Reading a Nanobody Interface on a Small Spore Protein

The surface in question is mostly helical, with a short loop at one edge. Leucine, isoleucine and methionine side chains give it greasy patches, while asparagine, glutamine, aspartate and lysine offer hydrogen bonds and charge. It belongs to small, acid-soluble spore protein I from Domibacillus, and the binder is a nanobody that covers it with its three variable loops, CDR1, CDR2 and CDR3. All structures and binding effects described here come from a prediction model, not from laboratory tests.

Target sequence: MNLRNAIIQNLHGQNENQLSATIQDAVAQGEEKTLPGLGVMFELFWKNSQNDEKQVVLQKMASALQS
Starting nanobody sequence: QVQLQESGGGLVQAGGSLRLSCAASERSLRILTMGWFRQGPGKEREFAAAIFWSSGITYYADSVKGRFTISRDNDKNTVYLQMNSLKPDDTAVYYCAANGHLGYALPTEEDYYDYWGQGTQVTVSS

Computed backbone of the complex, before any changes:
Amino acid sequence: MNLRNAIIQNLHGQNENQLSATIQDAVAQGEEKTLPGLGVMFELFWKNSQNDEKQVVLQKMASALQS
Amino acid sequence: QVQLQESGGGLVQAGGSLRLSCAASERSLRILTMGWFRQGPGKEREFAAAIFWSSGITYYADSVKGRFTISRDNDKNTVYLQMNSLKPDDTAVYYCAANGHLGYALPTEEDYYDYWGQGTQVTVSS
């Protein structure tokens, strides 16, 4: 069993409200140990999104990284 | 903060059964995984069983497969460990563990869990 698969198995069956809470908790904790879960969830989004959806996300991320 | 409270430990004859319970005392932090570890006399603490809260997917150490069953009750924030066909080698302090993150480790590893109960003694007489 690898980490990516274990994370997906843990999340299996969560609805949008549960996923929102899971993301909010991970972001609020702000610890390095929450990063793999956030990464897997972002990968799921990326693989299942249209280009226009990805561009909105990229614009926001680029703006947040601008100094 | 999550606080975990184990119950159900005790003295039992070899071949007997016990059911351990672990209740989470606070719901403000969502639990994603719960598990059981055990530490026998003179041994290091080892993984016994785990369950993913949402999916219900379970994991077992080879030493307990077929004899122990982990389950959950969503309404009570409680995880159970049904222990059947107990052997003297199952004598240990059993610890409930939980986390609310999808972290670096696997659910079979101690580093995966942030919250730990105080433990409950299980003694299996021959």

Numbering runs sequentially along each chain as shown. All mutations are in the binder, and "the incumbent" is the best design so far. In the starting design, CDR1 residue Arg30 forms a salt bridge with target Asp25. CDR2 residue Phe52 covers target Ala6, Gln9 and Asn10, and CDR3 residue Leu102 sits among target Ile7, Asn10, Leu11 and Gly37.

The first variant combines p.Leu29Pro in CDR1 with p.Phe52Leu in CDR2. Predicted binding is reduced, and neither mutation is kept. Leu29 has no steady contact with the target, whereas Phe52 lies against target Ala6, Gln9 and Asn10. The model gives no reliable pose for the variant, so its new contacts are unknown. Leucine lacks the flat aromatic ring, which may cost contact here, though the proline could also be responsible.

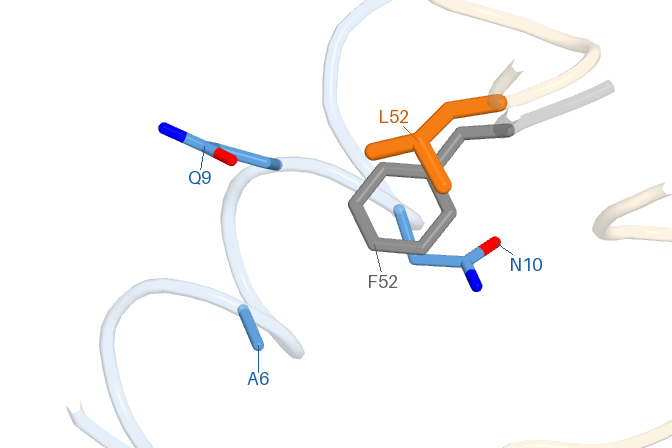
Binder mutation p.Phe52Leu near target Ala6, Gln9 and Asn10, with the old side chain gray, the new one orange and the target's residues blue. Only one of the repeated predictions is pictured each time, with dashes for its possible hydrogen bonds; the text goes by what most predictions agree on, which may be fewer bonds.

Next come three CDR2 mutations, p.Phe52His, p.Ser54Thr and p.Ser55Leu. Predicted binding is strongly reduced, and the incumbent stands. The side chains of Ser54 and Ser55 hydrogen-bond to the backbone of target His12 and Gln9 respectively, and Ser55 also touches His12. The variant's pose is too uncertain to read. One plausible cause is the extra bulk of leucine at the tight contact with His12.

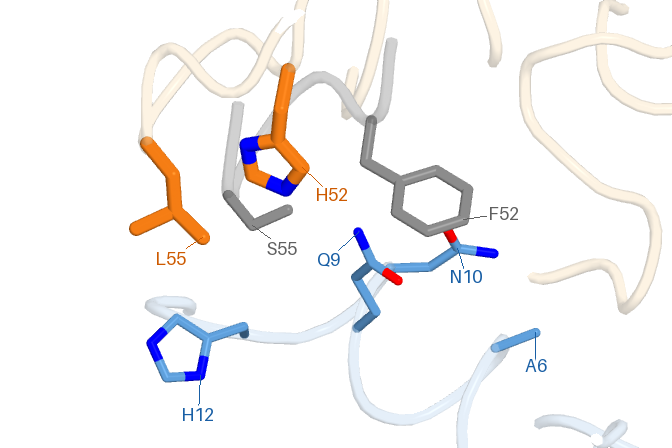
Binder mutations p.Phe52His and p.Ser55Leu near target Ala6, Gln9, Asn10 and His12.

A further variant pairs p.Phe52His with two CDR3 mutations, p.Tyr104Leu and p.Leu106Phe. Predicted binding is strongly reduced, so all three are dropped. Tyr104 hydrogen-bonds to target Glu32 and lies against Glu32, Lys33 and Pro36; Leu106 covers target Met1 and Leu3. No trustworthy pose shows what replaces these contacts. Losing the aromatic ring at 104 probably hurts, but the three effects cannot be separated.

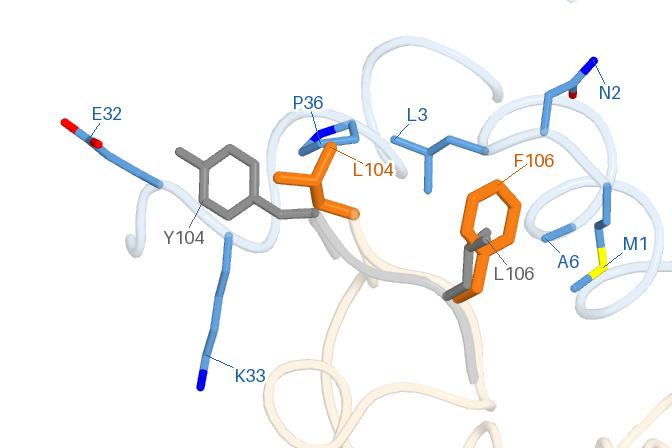
Binder mutations p.Tyr104Leu and p.Leu106Phe, laid onto the earlier design's pose, near target Met1, Leu3, Glu32, Lys33 and Pro36.

The variant with p.Ser54Leu in CDR2 and p.Gly103Leu in CDR3 also has reduced predicted binding, and the incumbent is unchanged. Gly103 only grazes target Leu3, Ile7, Lys33 and Pro36. Ser54 does more, bonding to the backbone of target His12. Leucine's side chain cannot form a hydrogen bond, a likely part of the loss, although the pose is unresolved.

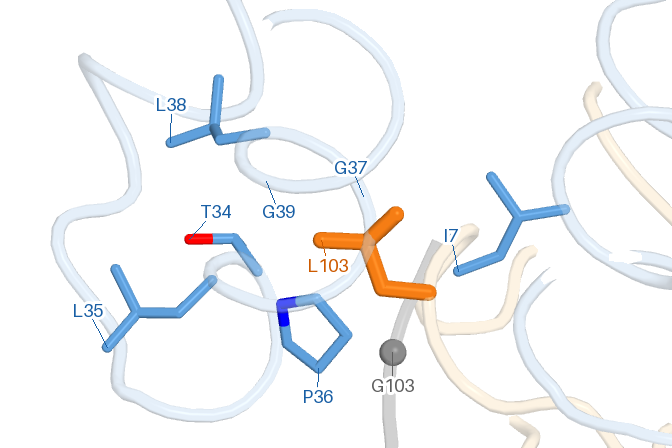
Binder mutation p.Gly103Leu, laid onto the earlier design's pose, near target Ile7, Pro36 and Gly37.

In p.Arg30Phe, p.Tyr59Asn and p.Tyr104Lys, one residue changes in each CDR. Predicted binding is reduced, and none is carried forward. Arg30 hydrogen-bonds to target Thr22 and pairs with Asp25, while Tyr59 touches target Met1 and hydrogen-bonds to Gln9. The new arrangement cannot be modelled with confidence. Lysine at 104 would bring positive charge close to target Lys33, so repulsion is a reasonable suspicion.

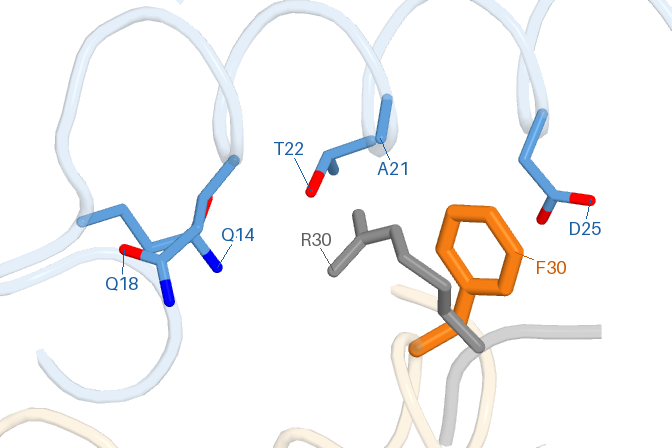
Binder mutation p.Arg30Phe near target Ala21, Thr22 and Asp25.

Another variant carries p.Arg30Asn in CDR1 with p.Tyr104Arg and p.Asp114Trp in CDR3. Its predicted binding is reduced, and the incumbent remains. Asp114 forms a salt bridge with target Lys33, the same lysine that Tyr104 touches. Removing a negative charge and adding a positive one near Lys33 is probably unfavorable, but the pose is again unclear and Arg30 changes too.

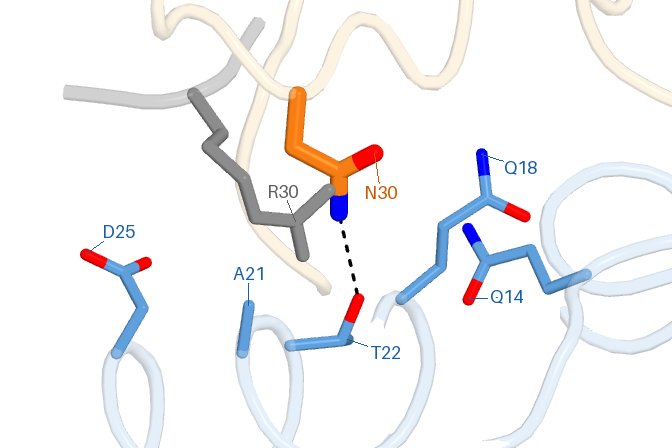
Binder mutation p.Arg30Asn near target Ala21, Thr22 and Asp25.

The variant with p.Arg30Leu, p.Ile57Ser and p.Gly103Ile spans all three CDRs. Predicted binding is improved, and all three mutations enter the incumbent. Leu30 gives up the polar contacts of Arg30 and only brushes target Ala21 and Thr22. Ser57 exchanges Ile57's packing on target Gln9 for a hydrogen bond, and Ile103 now lies against target Lys33. Elsewhere, Phe52 reaches target Met1, Ser54 touches Gly13 and Ser55 bonds to the Gln9 side chain; Tyr59 loses its bond to Gln9, and Tyr104 its packing on Glu32 and Lys33. The added apolar contact from Ile103 may help, but no single mutation can be credited.

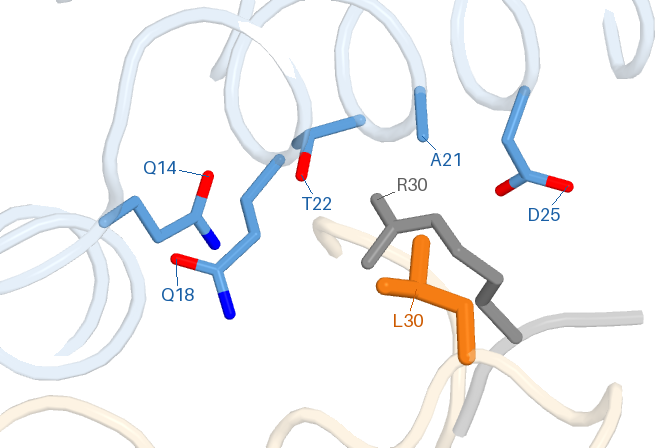
Binder mutation p.Arg30Leu near target Ala21, Thr22 and Asp25.

On this new incumbent, p.Thr33Val, p.Ser55Ala and p.Ile103Ala are combined. Predicted binding is strongly reduced, so none is retained. Thr33 hydrogen-bonds to target Asn10, Ser55 bonds to Gln9 and His12, and Ile103 covers Lys33. With no dependable pose, the cause stays open; valine's inability to make the Asn10 hydrogen bond is one candidate.

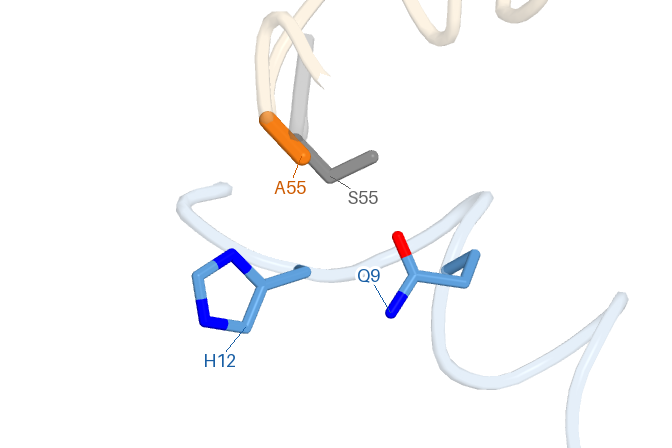
Binder mutation p.Ser55Ala near target Gln9 and His12.

Three CDR3 mutations follow: p.His101Gly, p.Ile103Phe and p.Tyr104Trp. Predicted binding is strongly reduced, and the incumbent holds. His101 hydrogen-bonds to target Asp25 and touches Gln29. Tyr104 now lies against target Leu3, Ile7 and Pro36, with a backbone-to-backbone hydrogen bond to Lys33. The replacement contacts are not resolved. Glycine has no side chain to reach Asp25 or Gln29, which may explain some of the loss.

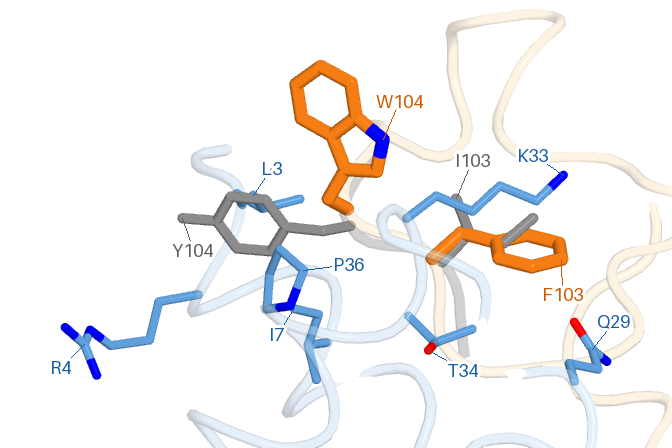
Binder mutations p.Tyr104Trp and p.Ile103Phe near target Leu3, Ile7, Lys33 and Pro36.

The mutation p.Tyr104Trp appears again, this time with p.Leu29Ser and p.Asn99Leu. Predicted binding is improved, and the three join the incumbent. Trp104 keeps Tyr104's contacts and adds packing on target Arg4 and Lys33, plausibly because its aromatic surface is larger. Ser29 still has no steady contact, and Leu99 just grazes target Asn10. Leu30 gains contact with Asp25, while Leu102 loses Met41. The separate contributions remain unknown.

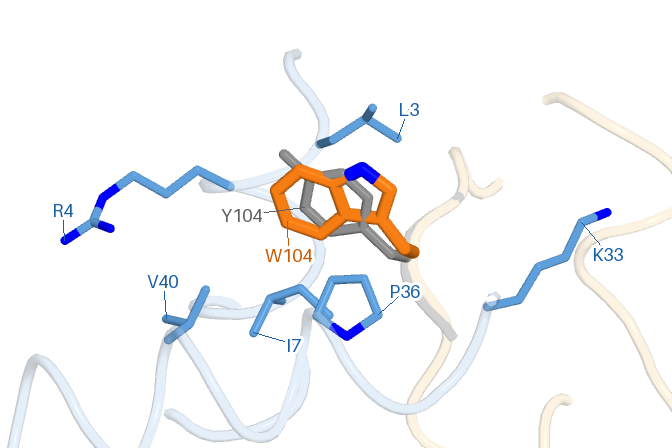
Binder mutation p.Tyr104Trp near target Leu3, Arg4, Ile7, Lys33 and Pro36.

The variant with p.Leu32Ile, p.Phe52Asn and p.Ser54Ile has strongly reduced predicted binding, and the incumbent is kept. Leu32 lies against target Asn10; Phe52 spans Met1, Ala6, Gln9 and Asn10; Ser54 bonds to the backbone of Asn10 and His12. The model cannot settle the altered interface. Asparagine is smaller and more polar than phenylalanine, so it probably covers this patch less well.

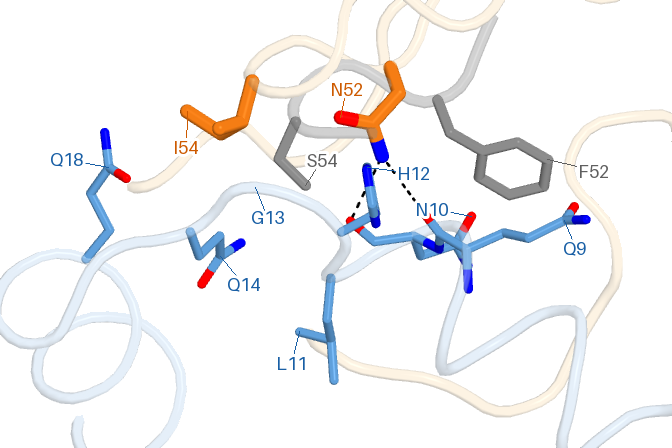
Binder mutations p.Ser54Ile and p.Phe52Asn near target Gln9, Asn10, His12 and Gly13.

Two small changes come together in p.Ser55Ala and p.Ala105Gly. Predicted binding is improved, and both are adopted. Ala55 loses the bonds and packing that Ser55 makes with target Gln9, but keeps its backbone-to-backbone hydrogen bond and packing with His12. Gly105, like Ala105, only skims target Leu3 and Ala6. Leu102 gains contact with Asn10. These contacts do not clearly explain the improvement.

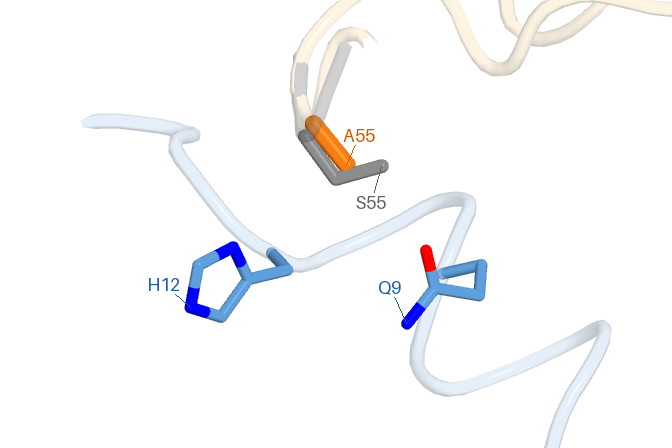
Binder mutation p.Ser55Ala near target Gln9 and His12.

The next variant joins p.Phe52Ile, p.Ser54Leu and p.Gly100Tyr. Predicted binding is strongly reduced, and none is kept. Here the pose is readable. Ile52 retains target Gln9 and Asn10 but loses Met1 and Ala6. Leu54 touches Gly13 and Gln14 but drops the bonds to the backbone of Asn10 and His12, which its apolar side chain cannot make, a likely cost. Tyr100 still only grazes Asp25. Nearby, Leu30 trades Asp25 for Gln14 and Gln18, Ala55 loses its His12 bond, and Leu102 loses Asn10.

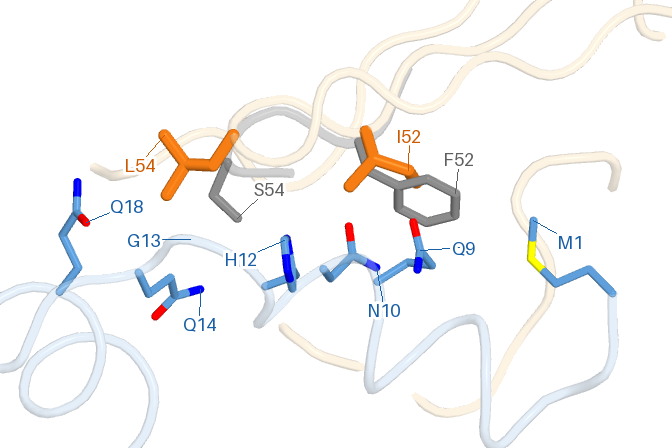
Binder mutations p.Ser54Leu and p.Phe52Ile near target Met1, Gln9, Asn10, His12 and Gly13.

With p.Leu32Asn, p.Thr33Lys and p.Gly105Val, predicted binding is strongly reduced and the incumbent does not change. Leu32 and Thr33 both meet target Asn10, one by packing and the other by a hydrogen bond. The variant's contacts are undetermined. A long, charged lysine may fit poorly where the small threonine sits, but its partners may contribute.

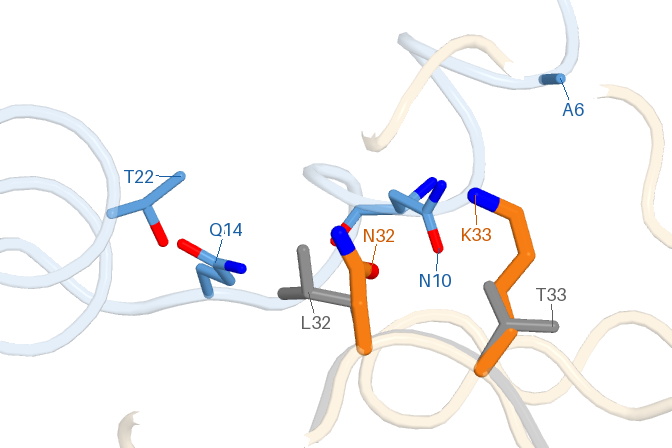
Binder mutations p.Leu32Asn and p.Thr33Lys, laid onto the earlier design's pose, near target Ala6, Asn10, Gln14 and Thr22.

The set p.Leu30Asp, p.Phe52Ser and p.Gly105Phe also gives strongly reduced predicted binding, and it is set aside. Leu30 touches target Asp25, and Phe52 still spans Met1, Ala6, Gln9 and Asn10. No firm pose emerges. Aspartate at 30 would place like charges near each other, a probable penalty, though not an isolated one.

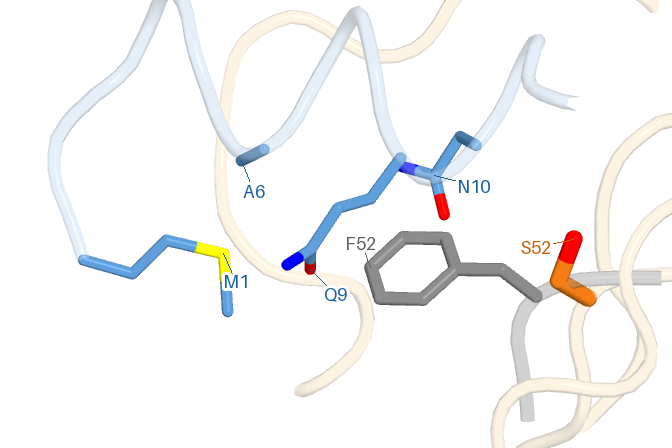
Binder mutation p.Phe52Ser near target Met1, Ala6, Gln9 and Asn10.

Next, p.Leu32Gln, p.Ala55Gln and p.Leu106Val touch all three CDRs. Predicted binding is strongly reduced, and the incumbent persists. Leu32 packs against target Asn10, Ala55 sits on His12, and Leu106 covers Asn2 and Leu3. The new pose is unreliable. Glutamine's greater size may be hard to fit at 55, but the other two changes could matter as much.

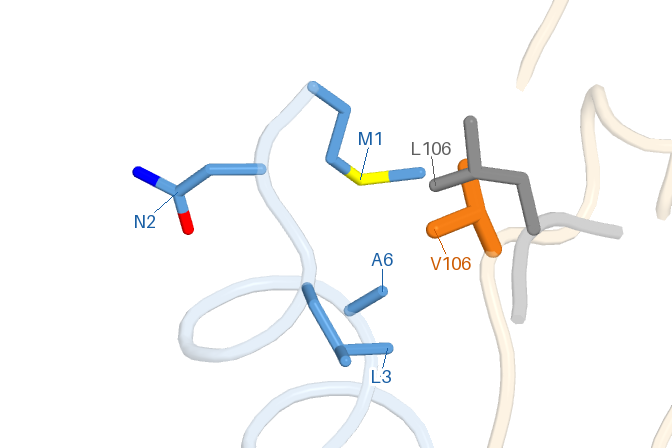
Binder mutation p.Leu106Val near target Met1, Asn2, Leu3 and Ala6.

The pair p.Gly100Val and p.Tyr112Asp lies in CDR3. Predicted binding is strongly reduced, and neither is accepted. Tyr112 hydrogen-bonds to target Asn10; in the variant, neither mutated residue has a steady contact and the whole pose shifts. Leu30 loses Asp25, and Leu32 and Thr33 lose Asn10. New contacts from Ser54 to His12, Ser57 to Gln9 and the Ile103 backbone to Asn10 do not compensate in the prediction. The smaller, ringless aspartate may be unable to span the distance to Asn10.

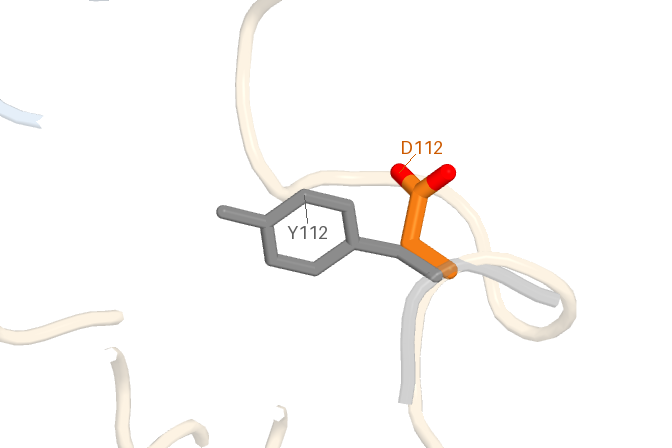
Binder mutation p.Tyr112Asp, with the old binder laid onto the new pose and no target residue close enough to be drawn.

Last come p.Leu30Tyr, p.Gly100Lys and p.His101Thr. Predicted binding is essentially unchanged, so the incumbent stays. Tyr30 touches target Ala21 instead of Asp25, and Lys100 still barely meets Asp25. Thr101 keeps the hydrogen bond to Asp25 and the contact with Gln29, as a polar side chain can, while Leu106 gains Met1.

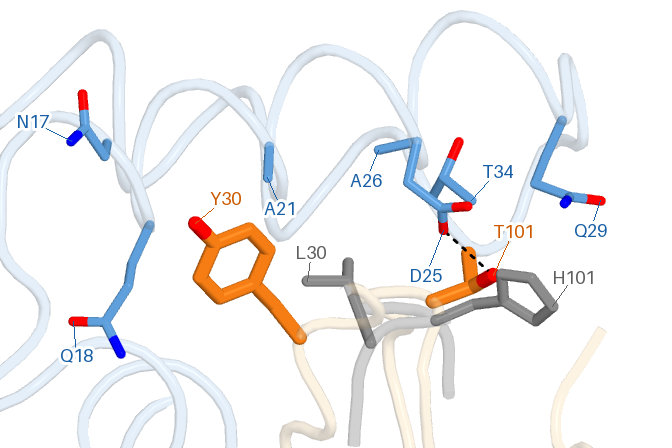
Binder mutations p.His101Thr and p.Leu30Tyr near target Ala21, Asp25 and Gln29.

The overall best design is therefore the incumbent set by p.Ser55Ala and p.Ala105Gly, which also carries the mutations at 29, 30, 57, 99, 103 and 104. Its predicted binding is strongly improved over the starting design, and its modelled interface is held with moderate confidence.

Final nanobody sequence: QVQLQESGGGLVQAGGSLRLSCAASERSSLILTMGWFRQGPGKEREFAAAIFWSAGSTYYADSVKGRFTISRDNDKNTVYLQMNSLKPDDTAVYYCAALGHLIWGLPTEEDYYDYWGQGTQVTVSS

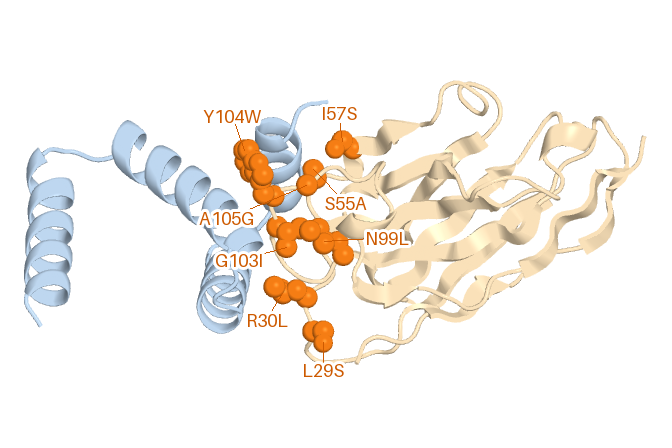
The whole final complex, with the target pale blue, the binder pale orange and the side chains that differ from the start as orange spheres.

For this target, the predictions favor an aromatic anchor at each end of the contact. Phe52 covers target Met1, Ala6, Gln9 and Asn10, and every variant that replaces it is predicted to bind less well, always alongside other changes. At 104, tryptophan suits the patch of Leu3, Arg4, Ile7 and Pro36 in one combination but not in another; leucine, lysine and arginine appear only in weaker variants. Between these anchors, Leu102 fills the area around Ile7, Asn10 and Leu11, and is never tested by mutation.

Around them, the predictions favor small polar side chains: Ser54 for the backbone of Asn10 and His12, and Thr33 for Asn10. Position 55 seems to need a small residue, since alanine is accepted in one setting, while leucine and glutamine occur only in weaker variants. Tyr112 also appears worth keeping for Asn10, as do leucines at 32 and 106. Position 101 should keep a polar side chain that reaches Asp25. Position 30 is more flexible: leucine works and tyrosine is tolerated in combination, so the original salt bridge is not essential. What to avoid, with the caution that mutations were always combined, is negative charge at 30 near Asp25, positive charge at 104 near Lys33, bulk at 55 or 105, and the loss of Phe52.